# Shaping a nanobody against a Desulfosporosinus YmaF family protein

Target, a YmaF family protein from Desulfosporosinus: MYYNSDILHVHKYCFPTTFDHGHSHRIIGVSSLGIRRGNTHVHCYRGITTVDNGHVHYYKGETGPAIHLPSGGHIHCYKGITTIEDRHRHAYEGTDYPSCP

Starting nanobody: QVQLQESGGGSVQAGGSLTLSCAASGYSLRRSLVGWFRQAPGKENEGVAAINVILDYPTYADSVKGRFTISRDNAKDTVYLRMNSLKPEDTAIYYCASFRVDYRRGTFDEYWGQGTQVTVSS

Co-folded model of the target and the binder:
């Protein structure tokens, strides 16, 4: 199956934050469409974490550039820190699901 | 039961305009990414425009930038795609899709409409 250009789709993502203050959350959501950056592209993302320990955190950013997979398709890296909620925050670093199966 | 229903498709001459609507029932679009995707005969499905209420930022395929505008009416749980300066290459079945996250369960819900035909003649 052939897919459109890398910028013509979105990515689902779901990965854990760091474990801090006795718990962690998942960074989960769906990115924007691709945004051209020179010879590659990125995606914008923004959301809230899963509800864990009775609260959520907010996060936002741009992904790293496309990382092309040997099987076809590509993924992007996500890295950052959440907002401070309930007097703490979490860091995160993960990848999304591929844009093609 | 969640359903998405597209409307507003039809035939138009090149240079014309159409506005597509995607109405949700049994489902709130407030916490979703909603996107318009299209599939022309013999081609792969491609993203056209997407909007996420949290991102507060629409994104567009390069081929439609400046011509198409995605917008939301949260009170009606409806997303629109205003298409201006239509070209024959815009001919396709247009689908709306909604991606919702269940933040308590940590799962995705993905819903697609059945599609609406847009035909642009030269």
């Amino acid at each position: 199956m052939y897919y459109n250009s890398d910028i013509l789709h979105v990515h689902k993502y779901c990965f854990p934050t760091t474990f801090d203050h006795g718990h962690s959350h998942r960074i989960i959501g769906v990115s924007s469409l691709g945004i051209r950056r020179g010879n590659t592209h990125v995606h914008c993302y923004r959301g809230i974490t899963t509800v864990d320990n009775g609260h959520v955190h907010y996060y936002k950013g741009e992904t790293g550039p496309a990382i092309h997979l040997p099987s076809g398709g590509h993924i992007h890296c996500y890295k950052g820190i959440t907002t401070i909620e309930d007097r703490h925050r979490h860091a995160y670093e993960g990848t999304d699901y591929p844009s093609c199966p | 039961q969640v359903q998405l229903q597209e409307s507003g498709g039809g035939s138009v001459q090149a240079g014309g305009s159409l506005t597509l609507s995607c109405a949700a029932s049994g489902y709130s679009l407030r916490r979703s990414l909603v996107g318009w995707f299209r599939q022309a005969p013999g081609k792969e499905n491609e993203g056209v425009a997407a909007i996420n209420v949290i991102l507060d930022y629409p994104t567009y395929a390069d081929s439609v930038k400046g011509r198409f505008t995605i917008s939301r009416d949260n009170a009606k749980d409806t997303v629109y795609l205003r298409m201006n300066s239509l070209k024959p290459e815009d001919t396709a079945i247009y689908y709306c899709a909604s991606f919702r996250v269940d933040y308590r369960r940590g799962t995705f819900d993905e819903y697609w409409g059945q599609g609406t035909q847009v035909t642009v003649s030269s």

The site spans several target strands and neighbouring loops. At the start, the binder's CDR3 lies across target K12 and I28 to V30, CDR1 touches V30, and CDR2 sits by S32 and R46. The framework pairs its backbone with target L8.

Residues are numbered sequentially along each chain, not by an antibody scheme. All structures and binding changes here are computed predictions, not measurements.

## The three CDRs, around target V30 and R46 to T50

Problem: Up, down or flat: how does the CDR2 edit I54T affect predicted binding?

Solution: Flat, so the starting design stays. Binder I54 rests against target R46 and G47, with a backbone hydrogen bond to R46, whereas threonine finds no lasting partner. New contacts elsewhere, binder F37 with target P101 and binder Y103 with target T50, may offset the loss.

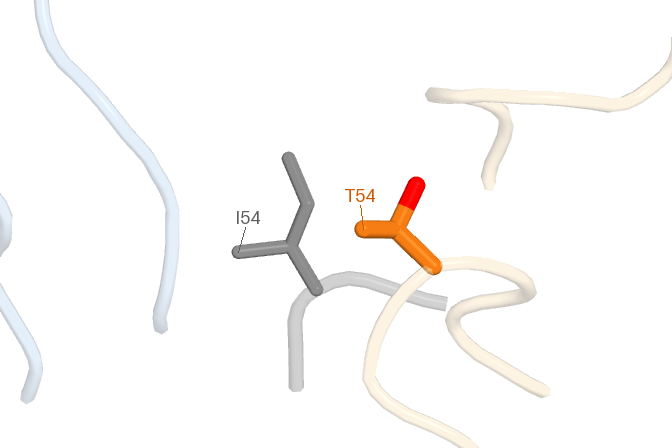
I54T, with the old side chain gray and the new one orange; target residues, blue in close-ups, are too distant to appear here. The close-ups each come from a single predicted structure, whose polar contacts are dashed; a bond that most other predictions lack is treated as absent in the text.

Problem: G106I in CDR3: keep or toss?

Solution: Keep; predicted binding improves, making this the best design so far. Glycine offers a backbone hydrogen bond to target R26, while isoleucine leans on target T50. Binder Y103 also reaches T50, though it loses its backbone bond to target V51, and binder Y57 and V101 gain contacts. The added packing appears to outweigh the lost hydrogen bonds.

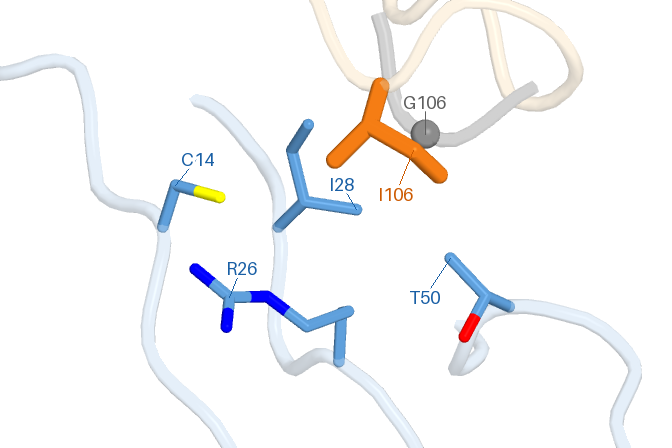
G106I beside target C14, R26, I28 and T50.

Problem: Would you estimate that L33Y, in the binder's CDR1, improves, impairs or maintains binding?

Solution: It is predicted to maintain it, and leucine stays. Tyrosine keeps the contact with target V30 and extends to G29. However, binder V101 loses G29 and binder A50 loses target L33, so the ring may simply trade one contact for another.

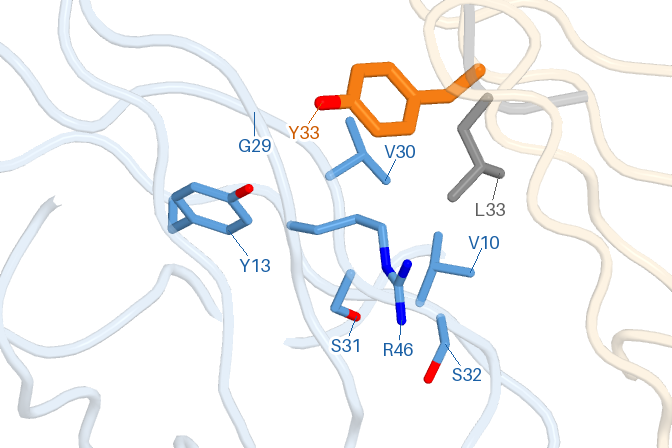
Binder L33Y among target residues including G29, V30 and S32.

Problem: Is Y103A, in CDR3, likely to strengthen binding?

Solution: No, the prediction is weaker binding, and the edit is dropped. The tyrosine covers target I28, I48 and T50, whereas alanine only grazes I28 and T50. Binder I106 also loses T50. A methyl group seems too small for this largely nonpolar patch.

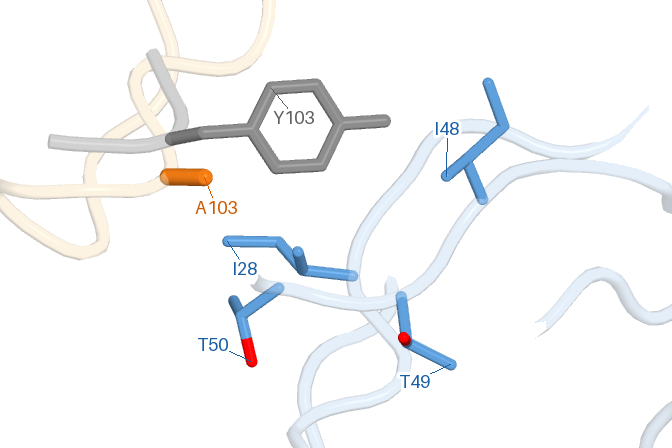
Y103A facing target I28, I48, T49 and T50.

Problem: Does I106P send predicted binding up or down, or leave it flat?

Solution: Down, so isoleucine stays. Proline touches target R26 and I28 as well as the original T50, so the contacts do not explain the decline. Its ring restricts the backbone and removes an amide hydrogen, which may suit CDR3 poorly.

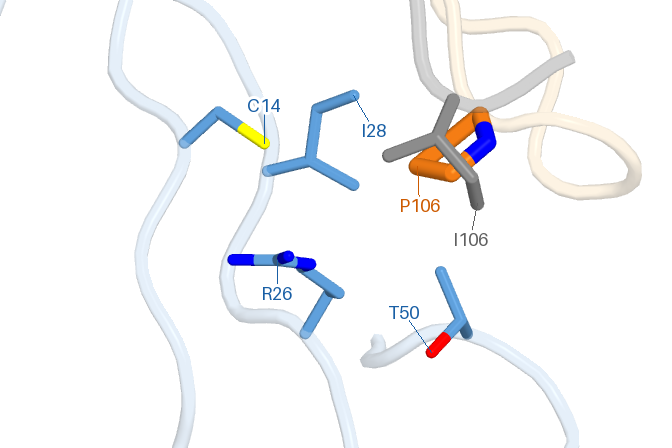
I106P with target C14, R26, I28 and T50.

## CDR2 near target S32 and R46, and binder position 103

Problem: T59V in CDR2 with Y103F in CDR3: keep or toss?

Solution: Toss; predicted binding worsens sharply. Beforehand, binder T59 touches target S32 and hydrogen bonds to the backbone of target L33, while binder Y103 covers target I28, I48 and T50. The variant cannot be placed reliably, so its contacts are unknown. Each edit removes a hydroxyl, but this step cannot separate their effects.

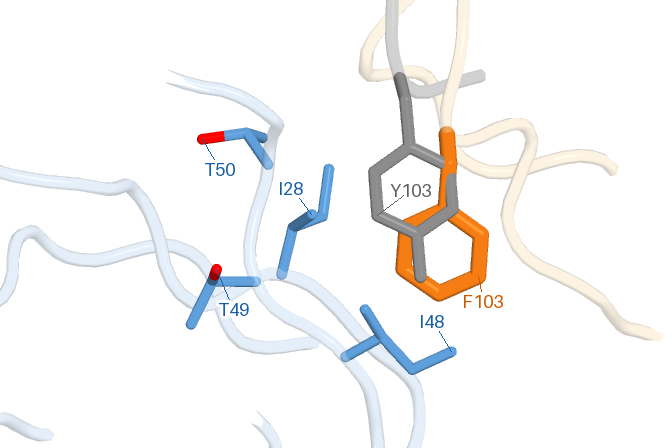
Y103F near target I28, I48, T49 and T50.

Problem: Should T59L alone improve, impair or maintain binding?

Solution: It is expected to impair it greatly, and threonine stays. Leucine lies against target S32 and L33 but cannot make threonine's hydrogen bond to the L33 backbone. Binder Y57 also loses target C44. A preference for a small polar side chain here would fit both this step and the previous one.

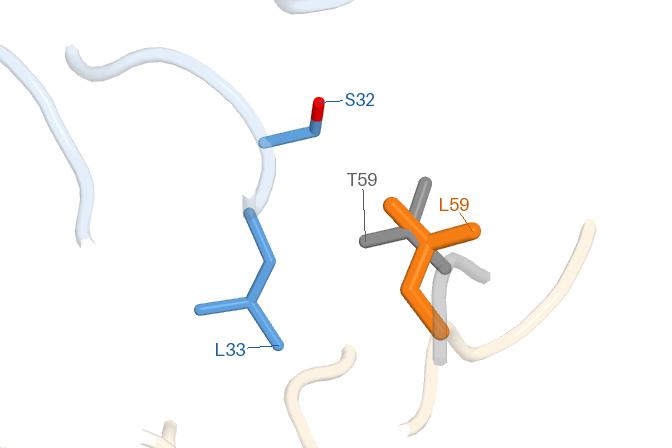
T59L next to target S32 and L33.

Problem: Are the binder edits L33T in CDR1 and Y57W in CDR2 likely to strengthen binding together?

Solution: Yes, by prediction, and both join the best design so far. Tyrosine touches target C44 and R46, and the broader tryptophan ring adds S32 and Y45. Threonine retains leucine's contact with target V30, while binder A50 loses target L33. Wider aromatic coverage is a plausible cause, though neither edit is tested alone.

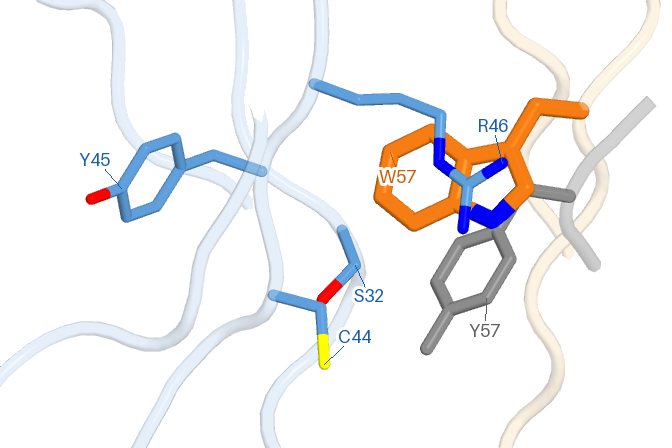
Y57W with target S32, C44, Y45 and R46.

Problem: Up, down or flat: where do L55V in CDR2 and Y103I in CDR3 take modelled binding?

Solution: Flat, and neither is carried forward. Valine keeps leucine's contacts with target R46 and I48 and adds G47. Isoleucine only brushes target T50, where tyrosine covers I28, T49 and T50. Gains in CDR2 may compensate, since binder N52 now hydrogen bonds to the target R46 backbone and binder I54 settles against target I48.

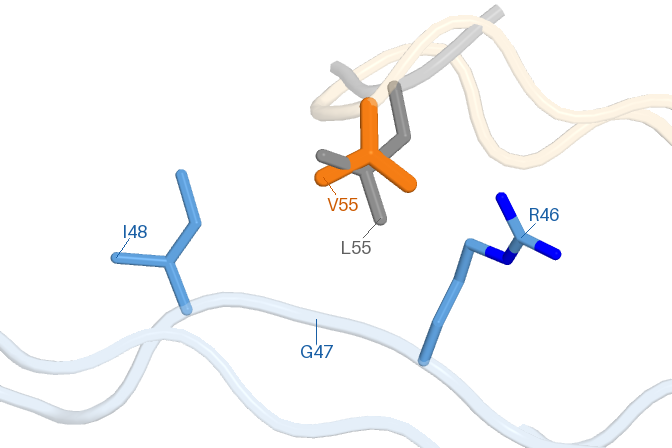
L55V beside target R46, G47 and I48.

Problem: N52R with L55P, both in CDR2: keep or toss?

Solution: Toss; computed binding worsens. Asparagine hardly reaches target R46. Arginine meets target S31, S32 and Y45 and hydrogen bonds to the C44 backbone, but brings its positive charge close to that of R46. Proline gives up most of leucine's contact with target R46 and I48, and binder W57 loses target Y45. Charge repulsion, lost packing or both could be responsible.

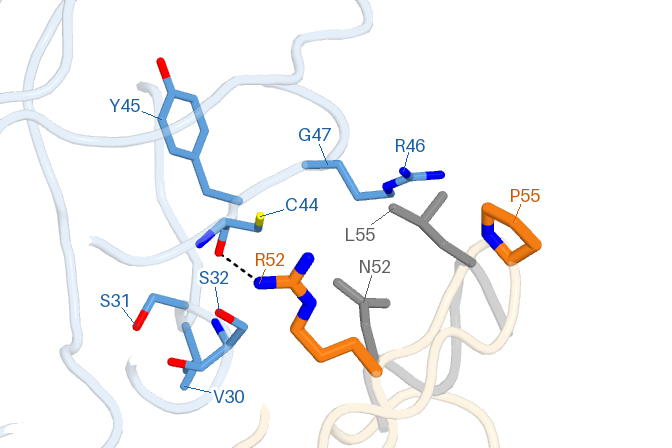
N52R and L55P among target residues including S31, S32, C44, Y45 and R46.

## Target K12 and the strand from I28 to V30

Problem: What is your estimate for T33G in CDR1: improved, impaired or maintained binding?

Solution: Greatly impaired, in the prediction, so threonine stays. It rests on target V30, whereas glycine holds no steady contact. Binder W57 also loses target S32 and Y45, although binder Y103 gains target I48. Leucine, tyrosine and threonine all reach V30, which suggests that having a side chain here matters more than its exact kind.

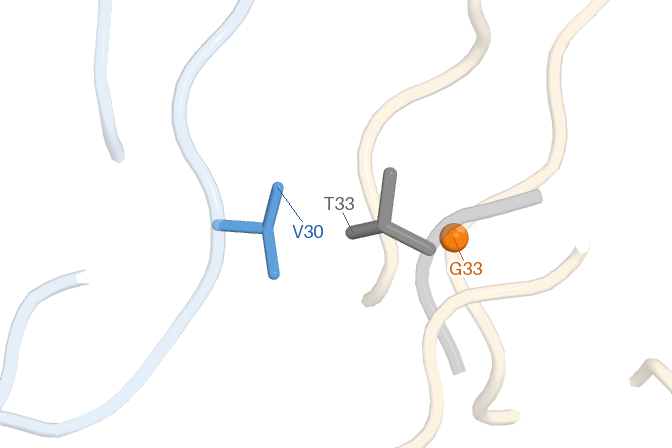
T33G opposite target V30.

Problem: Is F108L, in CDR3, likely to strengthen binding?

Solution: No, it is predicted to weaken it and is set aside. Phenylalanine spans target K12, I28, G29 and V30, while leucine keeps only K12 and G29. Binder V101 and Y103 lose contacts on the I28 to V30 strand too, so the flat ring may help seat the surrounding loop.

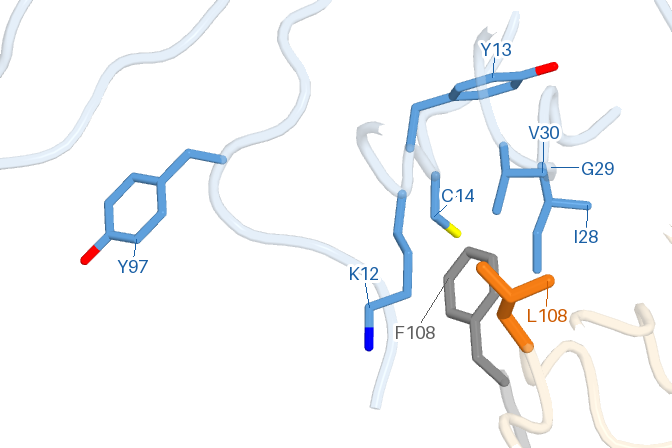
F108L with target residues including K12, I28, G29 and V30.

Problem: With E110Y in CDR3, is predicted binding up, down or flat?

Solution: Far down, and glutamate stays. Its negative charge forms a salt bridge with target K12, whereas neutral tyrosine scarcely meets that lysine. With no other contact changing, the lost charge pair is the likely cause.

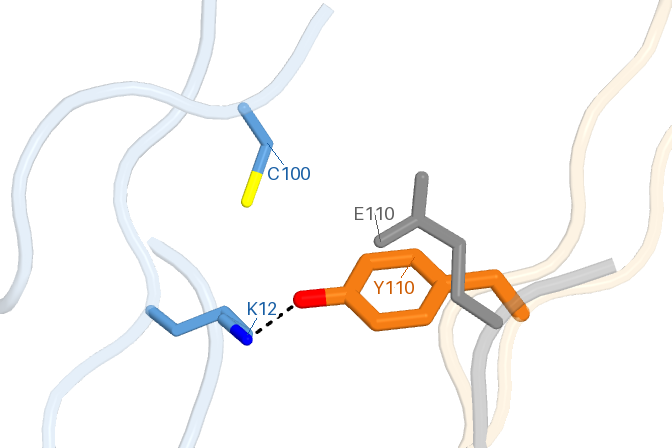
E110Y near target K12 and C100.

Problem: V101E in CDR3: keep or toss?

Solution: Toss; modelled binding worsens. Both side chains touch target I28 and G29, so the contacts alone give no reason. One possibility is the cost of stripping water from a charged group against a nonpolar surface.

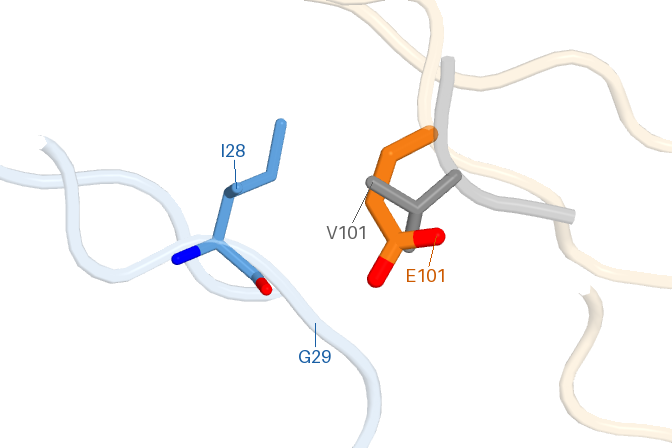
V101E against target I28 and G29.

## CDR2 by target R46 and I48, and binder position 108

Problem: Would I54L, in CDR2, improve, impair or maintain binding?

Solution: It is predicted to improve it, giving a new best design so far. By this step, isoleucine only skims target I48. Leucine sits against that residue, and binder Y103 reaches it too. Isoleucine and threonine both branch next to the backbone, so leucine's more distant branch may fit this spot better.

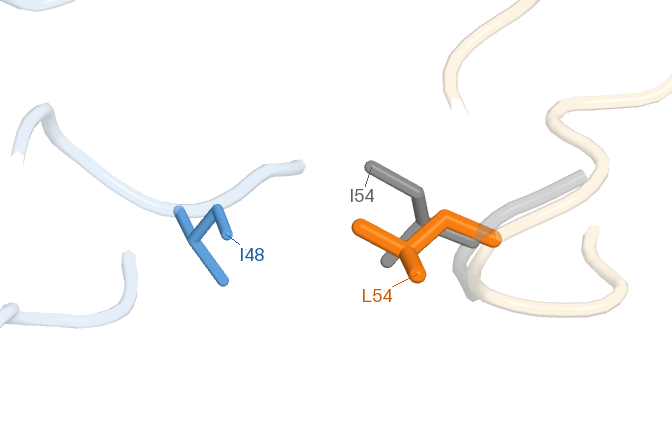
I54L beside target I48.

Problem: Are L55N in CDR2 and F108I in CDR3 likely to strengthen binding?

Solution: No, computed binding weakens, and both are dropped. Asparagine touches target R46 as leucine does, but isoleucine loses phenylalanine's reach to target V30. Binder T33 also loses V30 and binder W57 loses target Y45, despite gains for binder L54 and Y103. The result echoes F108L, though either edit could contribute.

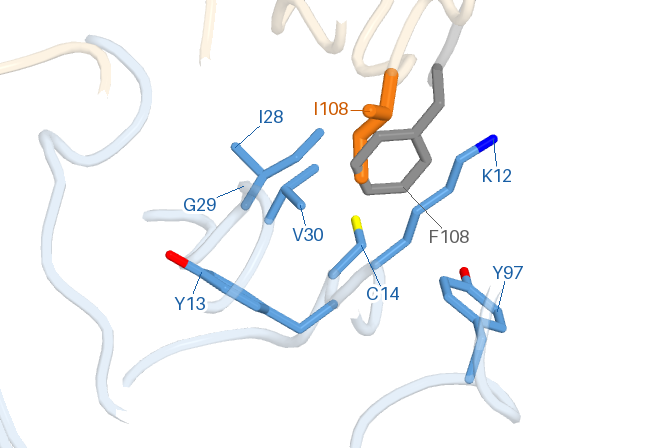
F108I with target residues including K12, I28, G29 and V30.

## The whole interface

The best design overall carries L33T, I54L, Y57W and G106I: QVQLQESGGGSVQAGGSLTLSCAASGYSLRRSTVGWFRQAPGKENEGVAAINVLLDWPTYADSVKGRFTISRDNAKDTVYLRMNSLKPEDTAIYYCASFRVDYRRITFDEYWGQGTQVTVSS

Its predicted binding is far better than that of the starting nanobody, and its interface is modelled with confidence.

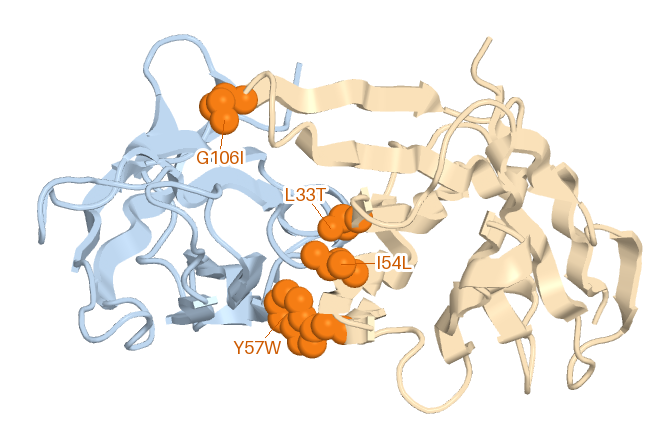
The final complex, with the target pale blue, the binder pale orange and the side chains that differ from the start as orange spheres.

In CDR3, the predictions favor nonpolar coverage of the target's strands alongside a charge pair. That means aromatic F108 over target I28 to V30, uncharged V101 beside it, bulky Y103 and I106 around target T50, and acidic E110 against target K12.

In CDR2, they favor leucine at 54 against target I48 and small, polar threonine at 59 by target S32, although the final model no longer shows that threonine's hydrogen bond. They also favor the combination of broad W57, across target S32 and C44 to R46, with CDR1's T33 on target V30. Binder L55 meets target R46, and the framework completes the interface at target S5 and L8.

The predictions argue against glycine at binder position 33, leucine at 59, a negative charge at 101, alanine at 103, proline at 106, and losing the ring at 108 or the charge at 110. Less certainly, they discourage a positive charge near target R46. Extra contacts seem to help only when shape and charge also suit the surface.